# Binding a strand edge on the Palleronia aestuarii head-tail adaptor

How can a small protein satisfy exposed backbone, nonpolar side chains and charged groups all at once? This site on the head-tail adaptor of Palleronia aestuarii presents all three to a 64-residue minibinder. Every structure and binding effect here is a computed prediction, not a measurement.

Target sequence: MKNVRLTRPLILERADRLPDGAGGFSETWEALGVLWADVAPRAGRQMAAPVATVSQMSYRIMVRGAPQSSPQRPVPGQRFRDGARVFHIRAVTEAAPLAHFLICFCDEEVAA

Starting binder: GLNIKLEPDDEDGKYILRVRDENGKLHRPKKLDPVDDLDDDEEFNKFADQILDTAEEIVREDEQ

Folding the sequences together gives this model.
């Protein structure tokens, strides 16, 4: 824990749902800002289903804590972007032993 | 998704884990034991996993 290093710039994004121009419905993502983060994998687990195989890696992404009113405070349902890499936020934790940080539990999406 | 808060329990050195789901519902809290050495990466990883696993369990139990 003492080696948390917020050295990786990630773009925080929120989802918008809009028609995609191809007759379907698609999510688009709006950038909210850049957060400096510590990106660490959670033991590389891969889920496989009998019908389909989905390869996702789970990550803990730590950022500096921010008040609830901050437009750049991560919340579940948002995502982090690092170039082509995308990390969907599944849970956000405020933990007293880690008072200055938020732990964002994320799943990395495989980009096409 | 889940919003998780872990607060110290002033009385016994444990932590109180509170979980709010995406609809704003605050689920029943649970206590967690403290971790001896968060500077150790293995202990930190175990603690972080325990936080998430417990939060998911809390929500699952309330839905039954």
């Amino acid at each position: 824990m003492k080696n948390v290093r917020l050295t990786r710039p990630l773009i925080l994004e929120r989802a918008d749902r809009l028609p995609d121009g191809a007759g379907g419905f698609s999510e688009t993502w709006e950038a909210l800002g850049v957060l400096w983060a510590d990106v660490a994998p959670r033991a590389g687990r891969q889920m496989a289903a009998p019908v389909a195989t989905v390869s996702q890696m789970s990550y803990r992404i730590m950022v500096r804590g921010a008040p609830q009113s901050s437009p750049q405070r991560p919340v579940p349902g948002q995502r982090f972007r690092d170039g082509a890499r995308v990390f969907h936020i599944r849970a956000v934790t405020e933990a007293a032993p880690l008072a200055h940080f938020l732990i964002c539990f994320c799943d990395e999406e495989v980009a096409a | 998704g889940l919003n998780i808060k872990l607060e110290p329990d002033d009385e016994d050195g444990k932590y109180i884990l509170r979980v709010r789901d995406e609809n704003g519902k605050l689920h029943r809290p649970k206590k967690l034991d403290p971790v001896d050495d968060l500077d150790d990466d293995e202990e930190f990883n175990k603690f972080a996993d325990q936080i998430l696993d417990t939060a998911e369990e809390i929500v699952r139990e309330d839905e039954q």

Initially, Leu2, Ile4 and Leu6 in the binder's first strand form backbone hydrogen bonds with target Arg90, Val92, Glu94 and Ala96. The binder's helix covers target Met62, Pro97, Leu98 and Phe105 and reaches Arg42 and Arg60. Each trial modifies the best design so far, and only improvements carry forward.

## Trial 1: I4V, K5R, Y15E, D53P

Do these substitutions enhance binding?

Result: No, predicted binding is diminished.

Binder Val4 preserves the strand pairing, Glu15 still meets target Pro97, and Arg5 gains a salt bridge to target Glu94. However, binder Phe47 loses target Pro97. Proline at 53 may disturb the helix, though its effect is not isolated.

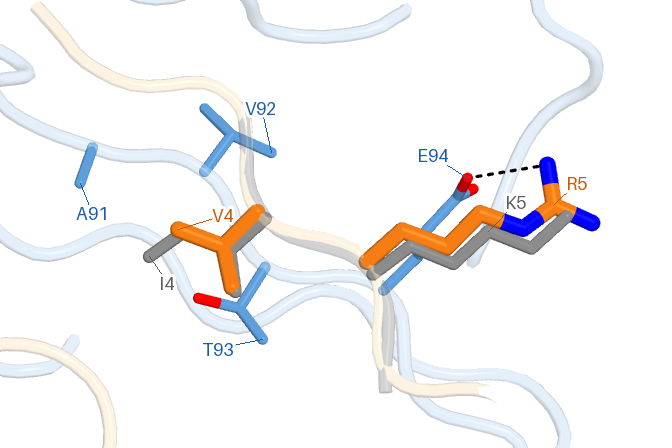
I4V and K5R beside target Thr93 and Glu94, with old side chains gray, new ones orange and target residues blue. The close-ups each come from a single predicted structure, whose polar contacts are dashed; only those that persist from model to model count as bonds in the text.

## Trial 2: K5R, L6H

Does this pair weaken or strengthen the association?

Result: It is predicted to do neither.

Binder His6 keeps leucine's backbone bonds and additionally touches target Pro97, while Arg5 again pairs with target Glu94. The extra contacts bring no evident benefit.

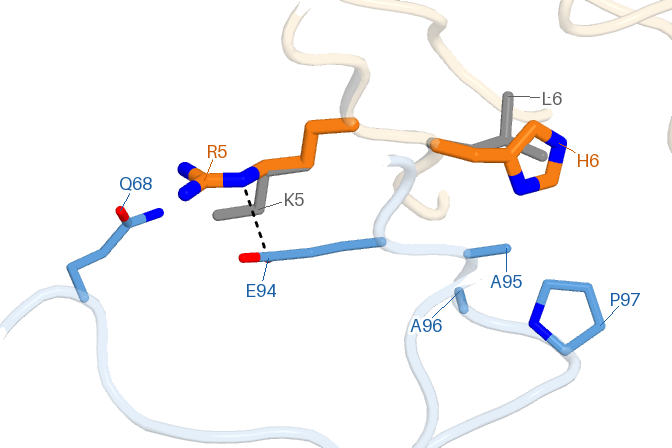
L6H and K5R near target Glu94, Ala95 and Pro97.

## Trial 3: L38Y, D39S

Does this variant gain or lose affinity?

Result: Neither; computed affinity is about unchanged.

In the binder's loop, Tyr38 rests on target Pro97 as leucine does. Ser39 settles against target Met1, which aspartate only grazes, while binder Ala48 loses target Arg60.

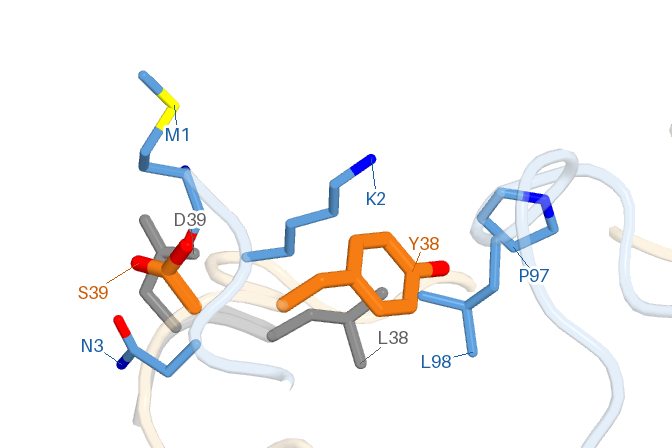
L38Y and D39S near target Met1 and Pro97.

## Trial 4: L38F, D39T

How does this variant compare with the best design so far?

Result: It probably matches it in predicted binding.

Both new residues contact target Met1, and binder Phe38 adds a backbone bond to target Lys2, but binder Phe47 loses target Pro97. These loop positions appear fairly tolerant.

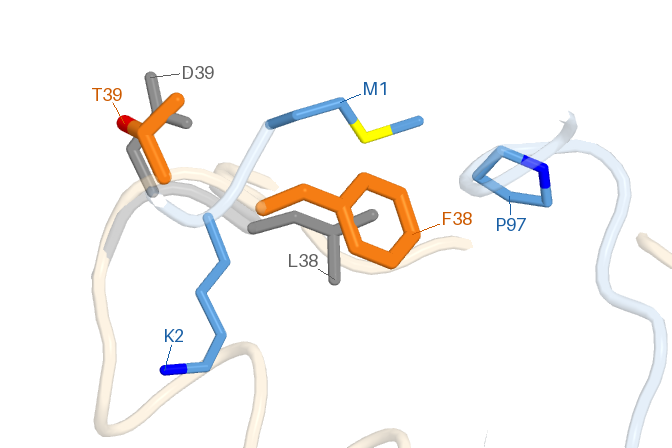
L38F and D39T near target Met1, Lys2 and Pro97.

## Trial 5: I4F, L6F, N45G, F47L

Is this variant worse at binding than the best design so far?

Result: Yes, it is predicted to be far worse.

The binder cannot be placed reliably, so new contacts offer no explanation. Two phenylalanines might crowd the strand near target Thr93 and Ala95, and glycine lacks the side chain to engage target Arg60.

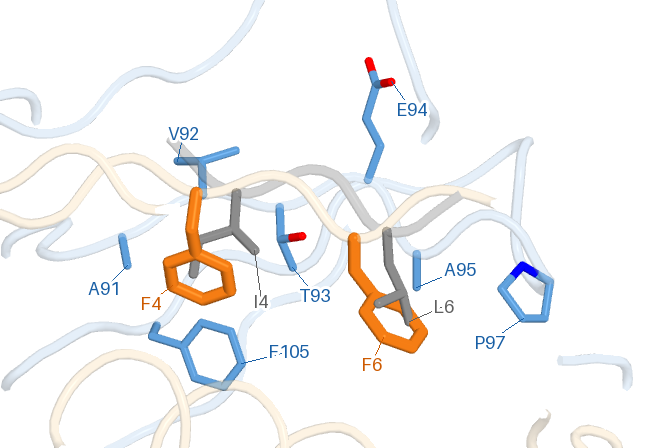
I4F and L6F with target Thr93, Ala95 and Phe105.

## Trial 6: K5P, F44M, N45S, A48F

Do these substitutions reduce the binder's hold?

Result: Yes, the modelled hold is reduced.

Binder Phe48 reaches more of the target than alanine, but Met44 gives up target Met62 and Leu98. Binder Leu6 also loses its backbone bond to target Glu94, perhaps because the adjacent proline distorts the strand.

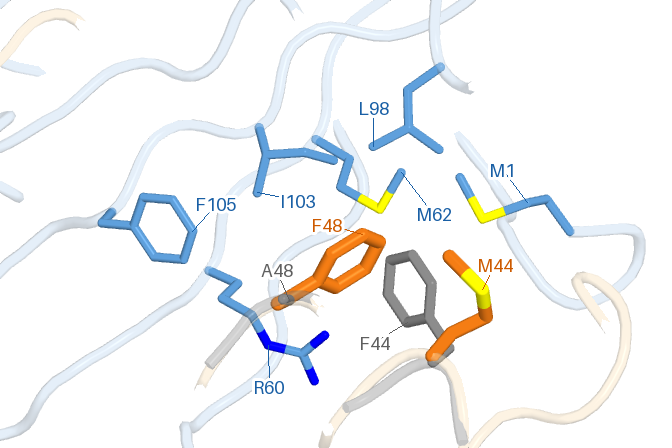
A48F and F44M near target Arg60, Met62, Leu98 and Phe105.

## Trial 7: N3H, L6Q, L38I, A48K

Is binding enhanced in this variant?

Result: No, predicted binding is greatly diminished.

No dependable arrangement emerges, leaving the cause uncertain. One possibility is repulsion between binder Lys48 and target Arg60, which the original alanine touches.

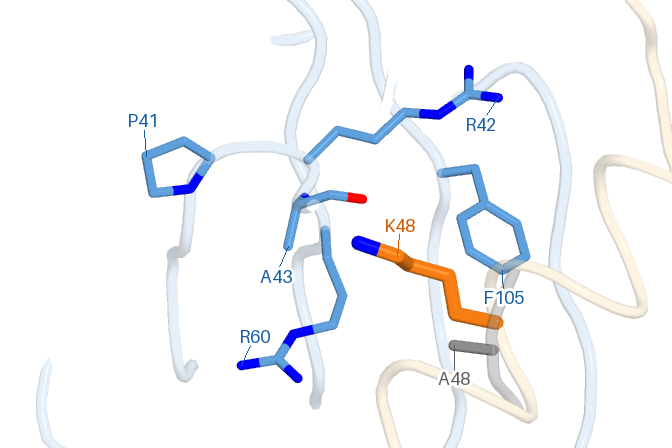
A48K with target Arg42, Arg60 and Phe105.

## Trial 8: D39E, A48S

Is the association weaker or stronger with this pair?

Result: It is predicted to be stronger, and both substitutions carry forward.

Binder Ser48 retains alanine's contacts with target Arg60 and Phe105 while adding a hydrogen bond to that arginine. In the loop, the longer Glu39 lies against target Met1. Either change could supply the gain.

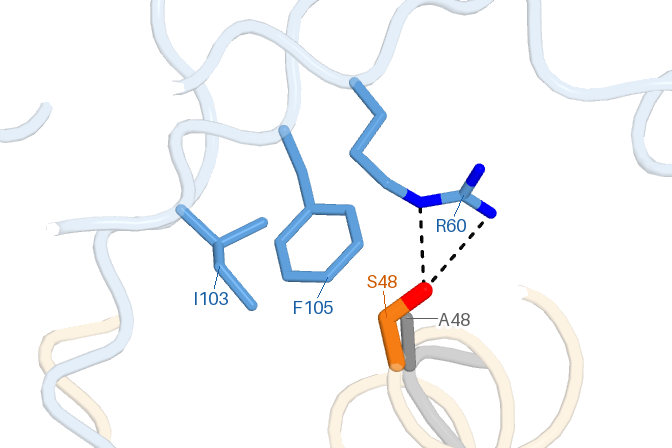
A48S near target Arg60, Ile103 and Phe105.

## Trial 9: L6R, P8T, L38Q, N45A

Is affinity gained or lost with these substitutions?

Result: Computed affinity falls sharply.

Binder Arg6 lacks leucine's backbone pairing with target Glu94 and Ala96. Thr8 leaves target Ala96, Gln38 leaves target Pro97, and Ala45 forfeits the hydrogen bond to target Arg60. The damage appears spread across strand, loop and helix.

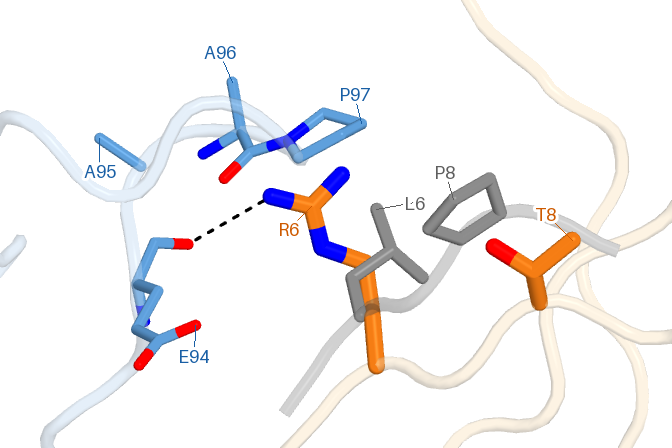
L6R and P8T near target Glu94 and Ala96.

## Trial 10: N45E, S48L

How does this pair fare against the best design so far?

Result: It is expected to outperform it, and both substitutions are kept.

Binder Glu45 replaces asparagine's hydrogen bond to target Arg60 with a salt bridge. Leu48 gives up serine's hydrogen bond but reaches target Ile103 as well as Phe105. Plausibly, one residue now satisfies the charge while the other covers nonpolar surface.

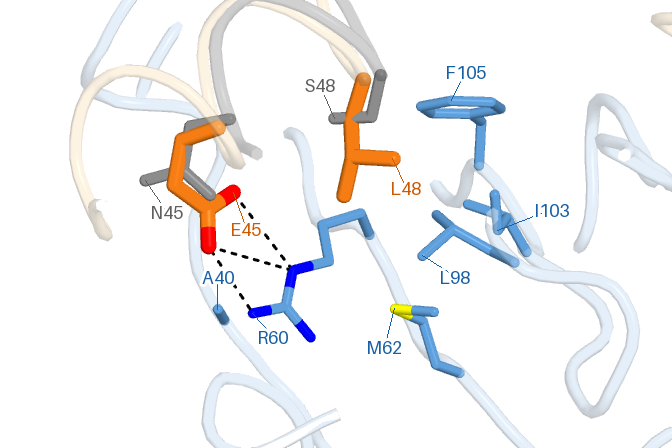
S48L and N45E near target Arg60, Ile103 and Phe105.

## Trial 11: F47G, L52M

Does this variant bind worse than the best design so far?

Result: Yes, far worse in the prediction.

Binder Gly47 loses the ring's contacts with target Pro97 and Leu98, probably leaving a cavity and a looser helix. Met52 keeps target Phe105 but trades Arg42 for Ala91.

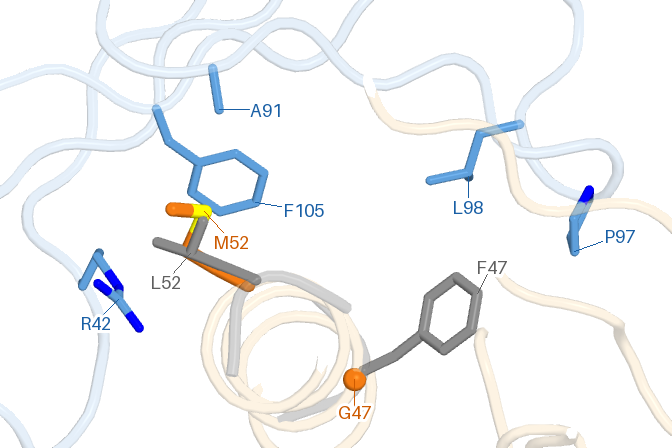
L52M and F47G with target Ala91, Pro97, Leu98 and Phe105.

## Trial 12: D40L, L52Y

Does this pair loosen the hold on the target?

Result: Yes, the predicted hold is looser.

Binder Tyr52 keeps leucine's partners and adds target Ala91. Loop residue Leu40 loses aspartate's glancing contact with target Asn3, and binder Glu39, Asp41 and Phe44 also release that residue, which may explain the decline.

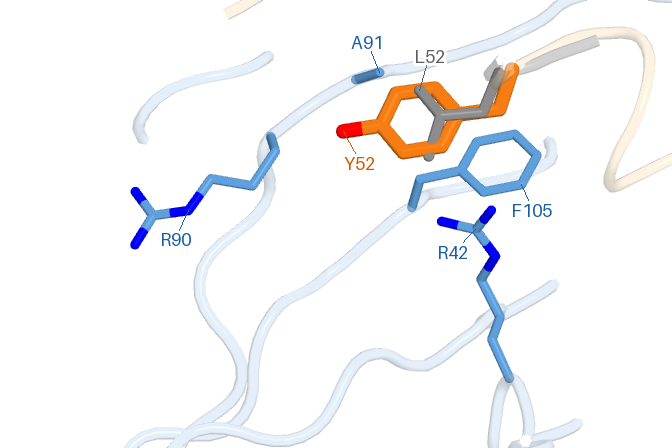
L52Y near target Arg42, Ala91 and Phe105.

## Trial 13: E7D, D12S, K31L, F44L

Does this combination enhance binding?

Result: Yes, predicted binding is enhanced, and all four substitutions carry forward.

Binder Leu44 keeps only target Leu98, whereas phenylalanine also touches Asn3, Val4 and Met62. Binder Leu38 gains a backbone hydrogen bond to target Asn3. In the binder, strand residue Asp7 stays peripheral, and loop residues Ser12 and Leu31 make no lasting contact. The contacts do not clearly explain the gain.

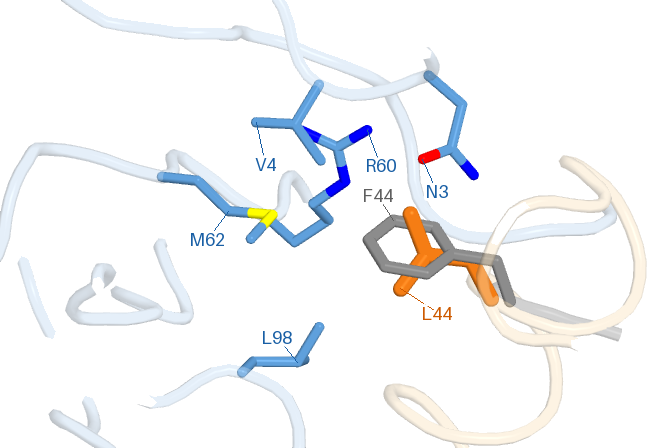
F44L with target Asn3, Val4, Met62 and Leu98.

## Trial 14: I4E, F47Y

Do these substitutions weaken or strengthen the association?

Result: They greatly weaken the modelled association.

The binder sits differently. Its Glu4 loses isoleucine's strand pairing and contact with target Thr93, while Tyr47 leaves target Pro97 and Leu98 to bond with the backbone of Glu94. Added polarity may suit these packed positions poorly.

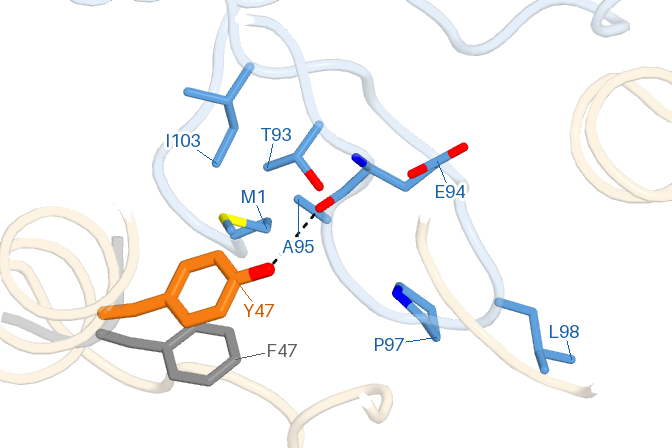
F47Y with target Glu94, Pro97, Leu98 and Ile103.

## Trial 15: E39L, F47A

Does this pair raise or lower affinity?

Result: It lowers predicted affinity substantially.

Binder Ala47 no longer reaches target Pro97 and Leu98, and Leu39 loses glutamate's contacts with target Met1 and Asn3. Removing the ring is again a likely contributor.

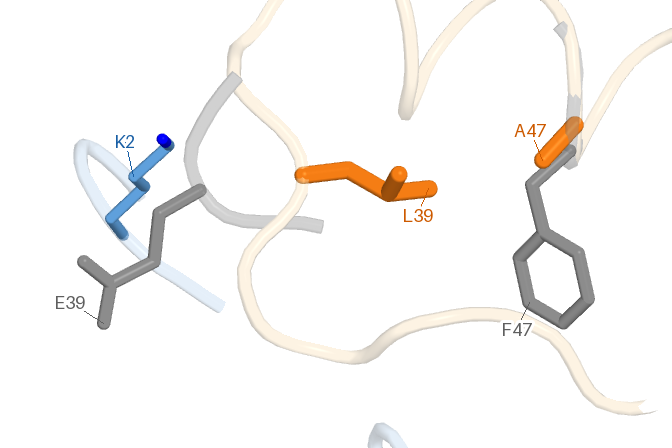
E39L and F47A near target Lys2, with the old binder overlaid on the new pose.

## Trial 16: L6V, K46R

How do these substitutions compare with the best design so far?

Result: They are predicted to outperform it, and both are kept.

Binder Val6 preserves leucine's backbone bonds and contact with target Ala95, which binder Phe47 now touches too. Helix position 46 makes no lasting target contact either way. Valine's smaller size and preference for strands may help, though its effect is not isolated.

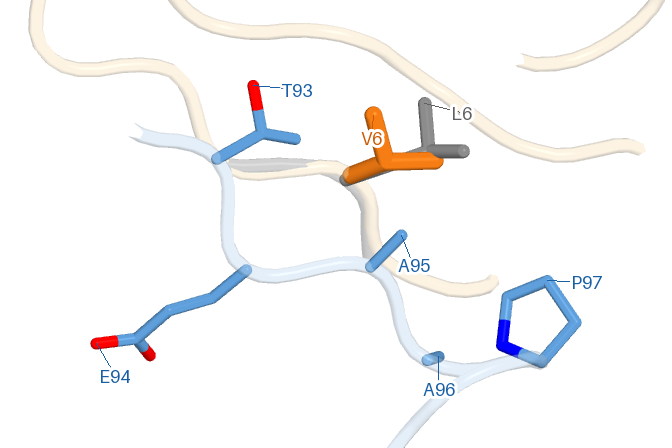
L6V near target Glu94, Ala95 and Ala96.

## The overall best design

Trial 16 yields the best design, predicted to bind far better than the start. It carries L6V, E7D, D12S, K31L, D39E, F44L, N45E, K46R and A48L.

Final binder: GLNIKVDPDDESGKYILRVRDENGKLHRPKLLDPVDDLEDDEELERFLDQILDTAEEIVREDEQ

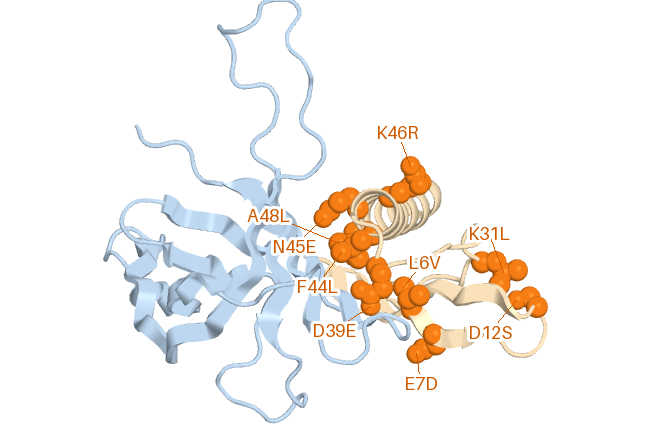
The final complex, with the target pale blue, the binder pale orange and side chains that differ from the start as orange spheres.

## What this target wants

Because substitutions always come in groups, individual preferences are inferences. The predictions favor a strand pairing with target Arg90 through Ala96, using aliphatic residues at binder positions 2, 4 and 6, ideally Leu2, Ile4 and Val6.

On the binder's helix, they favor Phe47 against target Ala95, Pro97 and Leu98, with Leu44 alongside, and Leu48, Ile51 and Leu52 around target Phe105. Acidic residues border this core: binder Glu45 meets target Arg60, and binder Asp49 and Asp53 meet target Arg42. Binder positions 38 and 39 tolerate some variety and, with Asp41, engage the target's N-terminus.

The predictions argue against replacing binder Phe47, since every variant that does so fares far worse. They also disfavor variants that replace Ile4, put lysine or phenylalanine at 48, or introduce proline or glycine into the contacting helix or proline into the middle of the paired strand.